# Mutating a minibinder against an archaeal SET domain-containing protein

The target is a SET domain-containing protein from Archaea.

Target sequence: MMQKTRQKTATKREPEEVEEYFFKYAFPCAQVKVKLGSLRKEEYDRLKEIFLQNSCPDKETLEAIFQAAFRRLGKLAGEMKKDVWDSDVLKEYWEKNHNEVIDEGEGMYGSTSSGFKELCKIHEAEVVEKHKDAIVVRYCNKLRAVSNFLVPDADVGDKVRIHFAYAVEKVK

Starting binder: MDDKKEIKEFVEMLFGDDDVEDFLAVASYVLDHATKKNLEEKVKKLFKFMKKFSKSKNEDELEKLVKELIELFLQ

Modelled complex:
Amino acid sequence: MMQKTRQKTATKREPEEVEEYFFKYAFPCAQVKVKLGSLRKEEYDRLKEIFLQNSCPDKETLEAIFQAAFRRLGKLAGEMKKDVWDSDVLKEYWEKNHNEVIDEGEGMYGSTSSGFKELCKIHEAEVVEKHKDAIVVRYCNKLRAVSNFLVPDADVGDKVRIHFAYAVEKVK
Amino acid sequence: MDDKKEIKEFVEMLFGDDDVEDFLAVASYVLDHATKKNLEEKVKKLFKFMKKFSKSKNEDELEKLVKELIELFLQ
């Protein structure tokens, strides 16, 4: 029985694992970019549509959109002596280095409030309520409401990573 | 009062789109600033606002809902 495999191979294009991983973690930054005027709303909406179609932008497109992230990844990759698209570099960036960059006030974060910085940080949280389009999560005795757009199967009791207004990955 | 001003400035930065995610960012920011007194009641009311927000198709109604949320959590 190959039904699940057939459904996955029915799409014309499947993204590579590293592009999809980066895209899910970086996509909340596109929302921020729209609000700051550095990305057009139409581009952000196009990215949402690409995700809904079970697709992902290629590496060149992701690098063009998320230039600040790749500047930081380039530095980290150099320190690790690995490629920016190496999975170890990407995981080190999103799971640890990203929050350190925010705390250090790098780039745009040098002029942002502590509350905005906290929203931009990546946190592990537990899902405590589920709604059609959103989940309420708890971390460090705080509550957040985030979109389940990227992780629609997250349910009460699951652990997720959150970034700005989104849950980005279920954590085991 | 500093918290109320900070929250108002944050809302003004994010407000302007009909996306539910903008409302969620505002809601999360407000929840982070909520006093722990009556927190359970405030979460329940956030739940009601989220349902109204997800059904709204009118920008003026969404703006009103966001303002009501902020007033509720800062009082």

All structures and outcomes here come from computation, with none measured by experiment.

## Candidate 1: S28N

S28N is predicted to be favorable for binding and becomes the baseline. In binder helix 2, asparagine rests against target R144 and hydrogen-bonds to the backbone of A145, just as serine does. The gain may be indirect: binder D32 forms a salt bridge with target R144 and binder F47 reaches target A145, although binder L31 loses its packing.

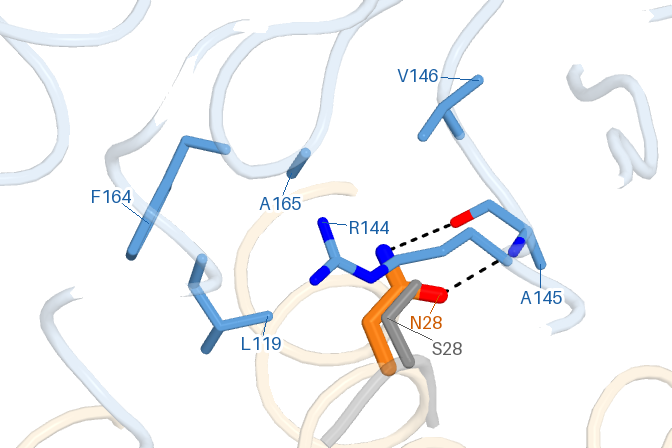
S28N near target R144 and A145, with the old side chain gray, the new one orange and target residues blue. Here and below, any dashes link polar atoms that lie close in one sampled model; the text goes by what most predictions agree on, which may be fewer bonds.

## Candidate 2: L31F

With L31F, predicted affinity declines, and the baseline stands. Both side chains at this helix 2 position merely graze target L143, while binder F47 loses contact with target A145. The ring apparently adds bulk without finding a surface to cover.

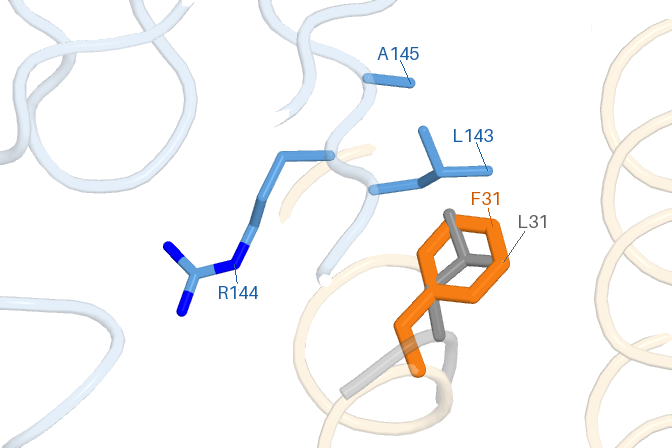
L31F beside target L143, R144 and A145.

## Candidate 3: G16P + V43I

The G16P + V43I form is predicted to perform better than the baseline and replaces it. Loop position 16 has no lasting target contact, though proline may stiffen the loop. In helix 3, isoleucine lies against target V136 and L143 as valine does, perhaps covering them more fully. This pairing cannot separate the effects.

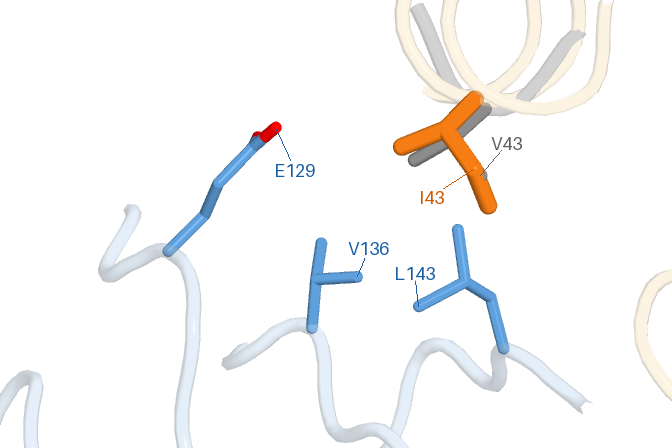
V43I with target E129, V136 and L143.

## Candidate 4: E6M + L46N

The E6M + L46N variant is expected to engage the target far less strongly and is dropped. No reliable complex emerges. In the baseline, E6 of helix 1 only brushes target S113 and G115, whereas L46 of helix 3 packs against target A145. Putting a polar amide on that nonpolar contact is a plausible cause, though untested alone.

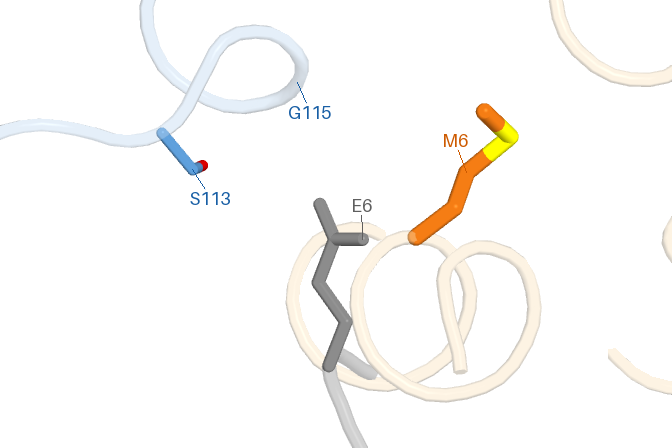
E6M near target S113 and G115, with the variant overlaid on the earlier pose.

## Candidate 5: M13E + L14F + S54K

M13E + L14F + S54K is favorable for predicted binding, and all three are kept. At loop position 14, phenylalanine retains leucine's contacts with target K35 and F164 and adds V32, L36 and F116, a largely hydrophobic patch suited to a ring. In helix 1, E13 keeps methionine's contact with target L36 but gives up F116. In helix 3, K54 forms a salt bridge with target D133, where serine had no partner. Either the ring or the bridge could account for the gain.

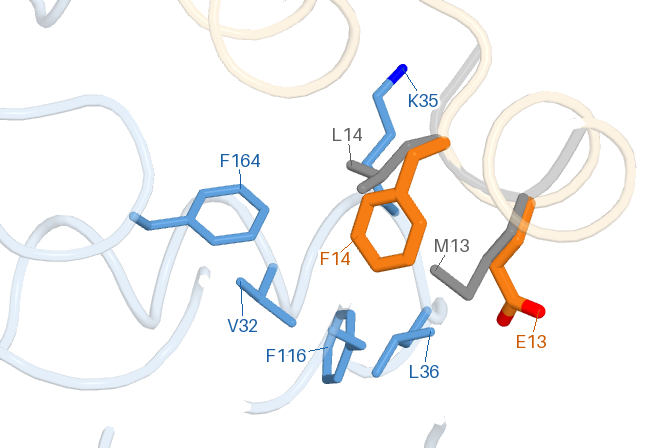
L14F and M13E with target V32, K35, L36, F116 and F164.

## Candidate 6: V11L + D19S + N28G

Predicted affinity for V11L + D19S + N28G falls below the baseline, which is retained. Position 11 in helix 1 stays clear of the target. In the loop, S19 forfeits aspartate's hydrogen bond to target Y44 and salt bridge with K48. G28 loses the packing on target R144 and the bond to the A145 backbone, and glycine also tends to destabilize helices. These losses probably outweigh a new bridge from binder D32 to target K142.

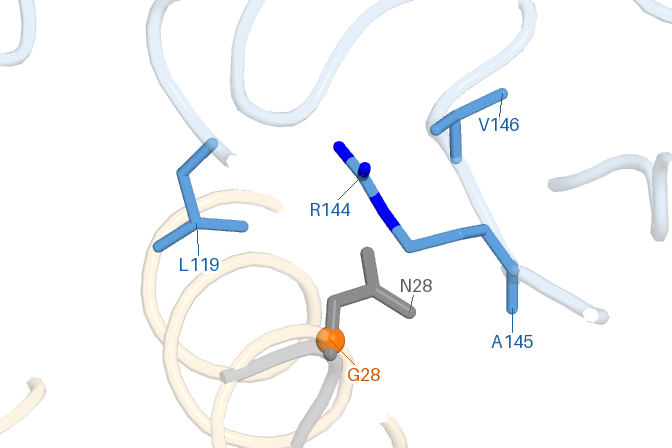
N28G with target L119, R144, A145 and V146.

## Candidate 7: D22T + N28D

The D22T + N28D form performs far worse in the prediction and is rejected. Its placement on the target is uncertain. In the baseline, D22 of helix 2 hydrogen-bonds to target Q31 and pairs with K35. Threonine lacks the charge for that pairing, and aspartate at 28 lacks the amide hydrogen that may serve the bond to the target A145 backbone.

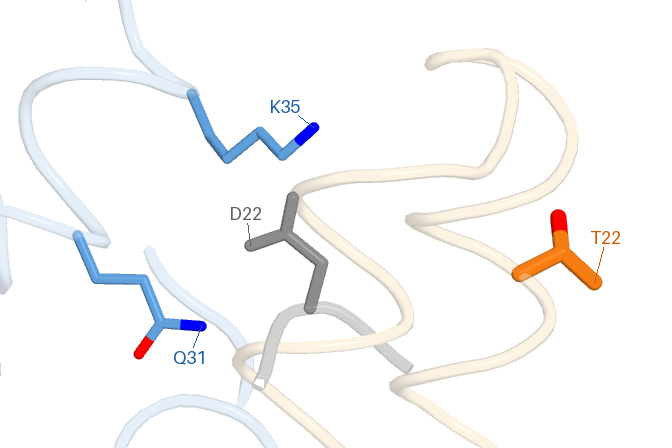
D22T near target Q31 and K35, with the variant overlaid on the earlier pose.

## Candidate 8: E13A + D32T

The E13A + D32T variant is predicted to bind more strongly and becomes the baseline. A13 gives up packing on target L36 and only skims K35. In helix 2, T32 trades a salt bridge with target R144 for contact with G115. Binder L31 now packs against target R144, and binder D19 gains a bridge to target K41 while losing its bond to Y44. Shedding negative charge may help, but the contacts leave the cause unsettled.

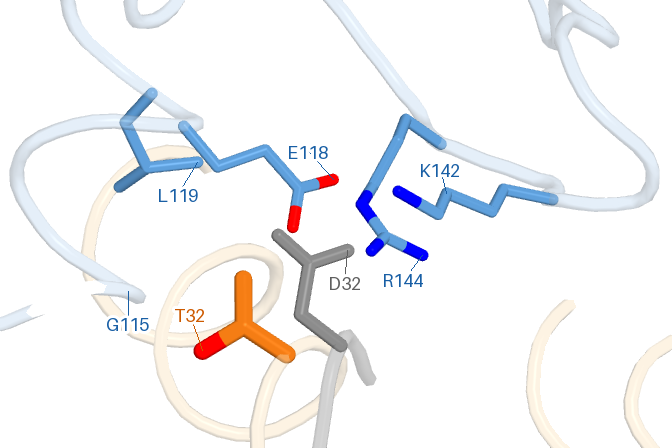
D32T with target G115, E118, L119, K142 and R144.

## Candidate 9: F15H + K36Y + I43W

F15H + K36Y + I43W is predicted to be strongly unfavorable and is discarded. In the loops, H15 loses the backbone hydrogen bond to target K35, and Y36, like lysine, stays at the margin near target N141. W43 keeps target V136 and L143 and extends to E129, while binder F14 slips off target L36 and F116. Tryptophan may be too bulky, but the changes around target K35 could matter as much.

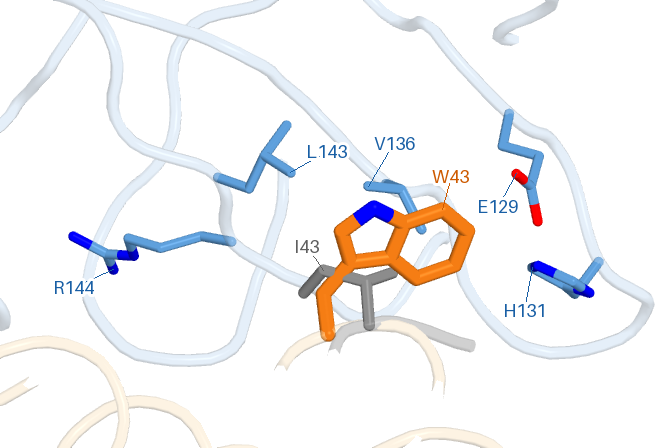
I43W with target E129, H131, V136, L143 and R144.

## Candidate 10: D22T

D22T alone lowers predicted affinity, leaving the baseline unchanged. Threonine preserves the hydrogen bond to target Q31 and the packing against K35, but the salt bridge disappears, as does that between binder D19 and target K41. The negative charge itself therefore appears useful here.

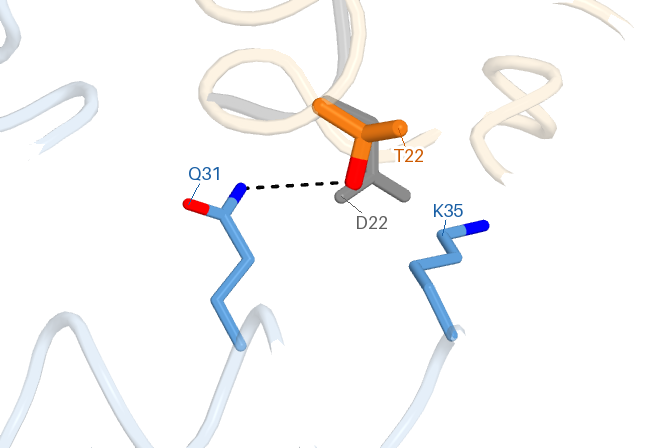
D22T with target Q31 and K35.

## Candidate 11: I43V

The I43V form is computed to perform worse than the baseline, so isoleucine stays. Valine touches the same target residues, V136 and L143, although binder D19 loses its bridge to target K41. This reversal suggests that isoleucine's extra carbon improves the fit and contributes to the gain in candidate 3.

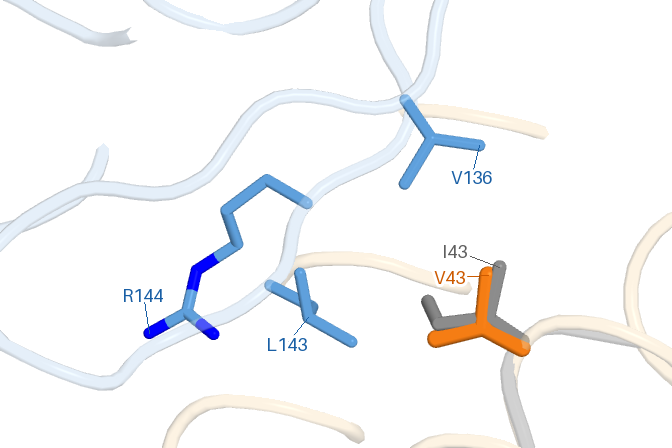
I43V with target V136, L143 and R144.

## Candidate 12: F10R + D18Q

The F10R + D18Q variant is predicted to engage the target far more weakly and is set aside. It yields no dependable pose. In the baseline, F10 of helix 1 rests on target F116, while loop residue D18 has only glancing contact with target K41. Exchanging an aromatic contact for a charged side chain seems the likelier fault.

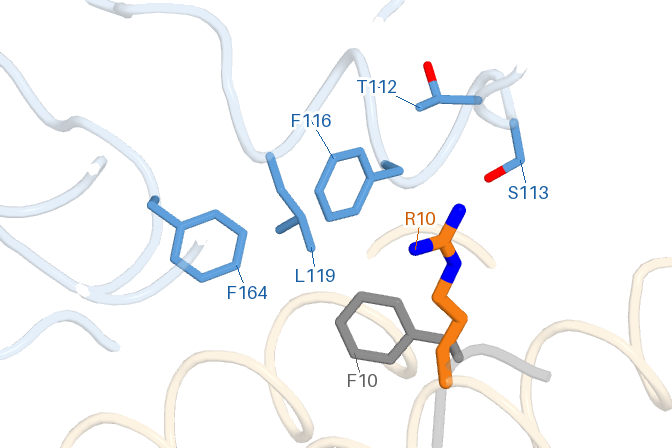
F10R near target S113, F116, L119 and F164.

## Candidate 13: D22S + F47T

D22S + F47T is highly unfavorable for predicted binding and is not kept. The complex cannot be modelled reliably. Serine removes the charge facing target K35, and threonine is probably too small to replace the helix 3 ring that spans target H131, A134, V136 and A145. Both may contribute.

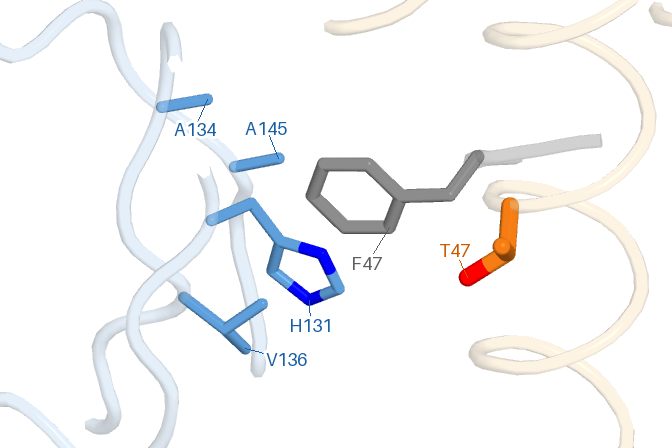
F47T near target H131, A134, V136 and A145, with the variant overlaid on the earlier pose.

## Candidate 14: D22T + N28D

On the current baseline, D22T + N28D again brings a steep decline in predicted affinity and is rejected. No trustworthy pose results, whereas D22T alone keeps one and costs less. N28D thus appears to add harm, perhaps because a carboxylate cannot donate a hydrogen bond to the target A145 backbone, as serine and asparagine can.

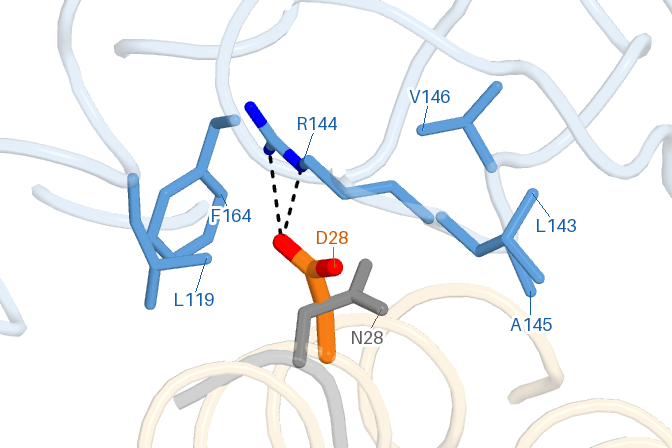
N28D near target L119, R144, A145 and F164.

## Candidate 15: Y29W + E40L

The Y29W + E40L form is expected to perform far worse, and the baseline holds. In helix 2, W29 keeps tyrosine's packing on target G115, F116 and L119 but loses its hydrogen bond to S113. Position 40 in helix 3 remains peripheral, near target L143. Binder F14 also leaves target L36, so the larger ring may disturb nearby packing, though neither mutation is isolated.

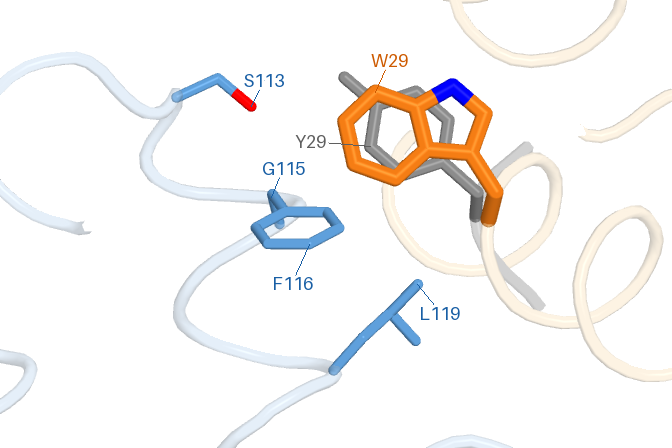
Y29W with target S113, G115, F116 and L119.

## Candidate 16: L39A + L72A

The L39A + L72A variant engages the target more strongly in the prediction and becomes the baseline. In helix 3, A39 still touches target L143, while position 72 in helix 4 has no steady contact before or after. Binder K36 now hydrogen-bonds to the target C140 backbone and packs against K142, and binder I43 reaches target R144. The smaller residue at 39 may let this region settle closer, although L72A could also contribute.

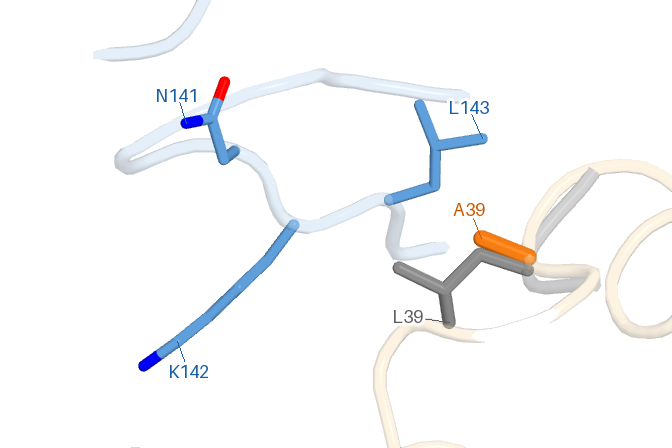
L39A with target N141, K142 and L143.

## Candidate 17: A13E + H33Q + M50K

A13E + H33Q + M50K is predicted to be very unfavorable and is dropped. E13 only grazes target K35 and L36, and Q33 in helix 2 gains just a faint contact with target G115. In helix 3, K50 bridges to target D133, where methionine had no steady partner. However, binder F14, T32 and K36 lose contacts with target L36, G115 and C140, respectively. The new bridge apparently fails to offset this wider loosening.

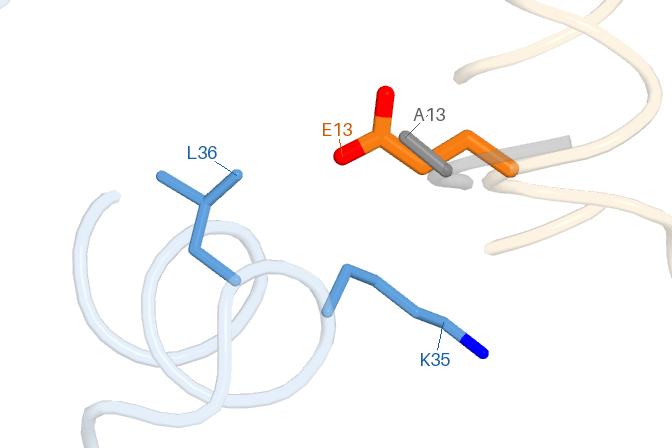
A13E with target K35 and L36.

## Candidate 18: A13E + D22T + M50K

Predicted affinity drops sharply with A13E + D22T + M50K, so the baseline remains. No reliable pose is available to explain the result. D22T removes a charge already seen to be useful against target K35. A13E and M50K recur from candidate 17, which casts suspicion on both without distinguishing them.

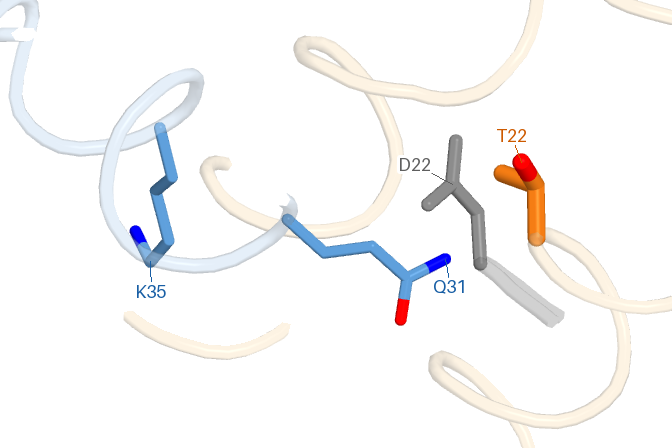
D22T with target Q31 and K35.

## The resulting design

Candidate 16 is the best overall, with a confidently modelled interface and far better predicted binding than the start. It carries M13A + L14F + G16P + S28N + D32T + L39A + V43I + S54K + L72A.

Final binder: MDDKKEIKEFVEAFFPDDDVEDFLAVANYVLTHATKKNAEEKIKKLFKFMKKFKKSKNEDELEKLVKELIEAFLQ

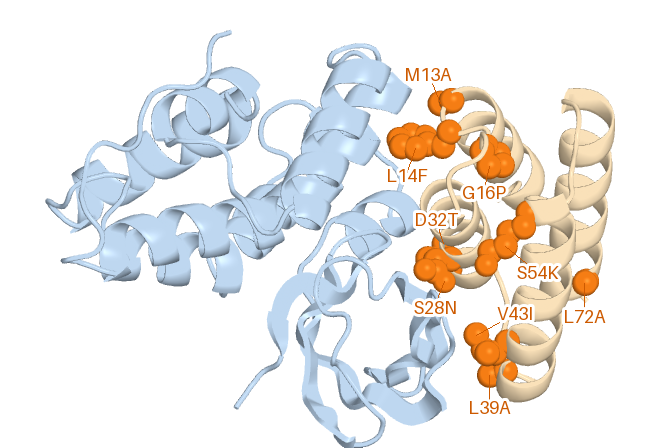
The final complex, with the target pale blue, the binder pale orange and side chains that differ from the start as orange spheres.

## What the predictions favor

The predictions favor aromatic side chains at binder positions 10, 14 and 29, covering the target surface formed by V32, L36, F116, L119 and F164. Tyrosine at 29 also bonds to target S113. The target strands around V136, L143 and A145 suit nonpolar partners: binder L24, I43, L46 and F47, with a small residue at 39.

Among polar contacts, the models favor acidic binder residues at 17 and 22 facing target K35, and at 19 and 21 facing target K48. Binder N28 bonds to the backbone of target A145, binder K36 to that of target C140, and binder K54 pairs with target D133.

The predictions argue most directly against neutralizing binder D22, shortening I43 or placing phenylalanine at 31. Evidence from combined mutations also discourages glycine or aspartate at 28, tryptophan at 29 or 43, polar replacements at 10, 46 or 47, and A13E together with M50K.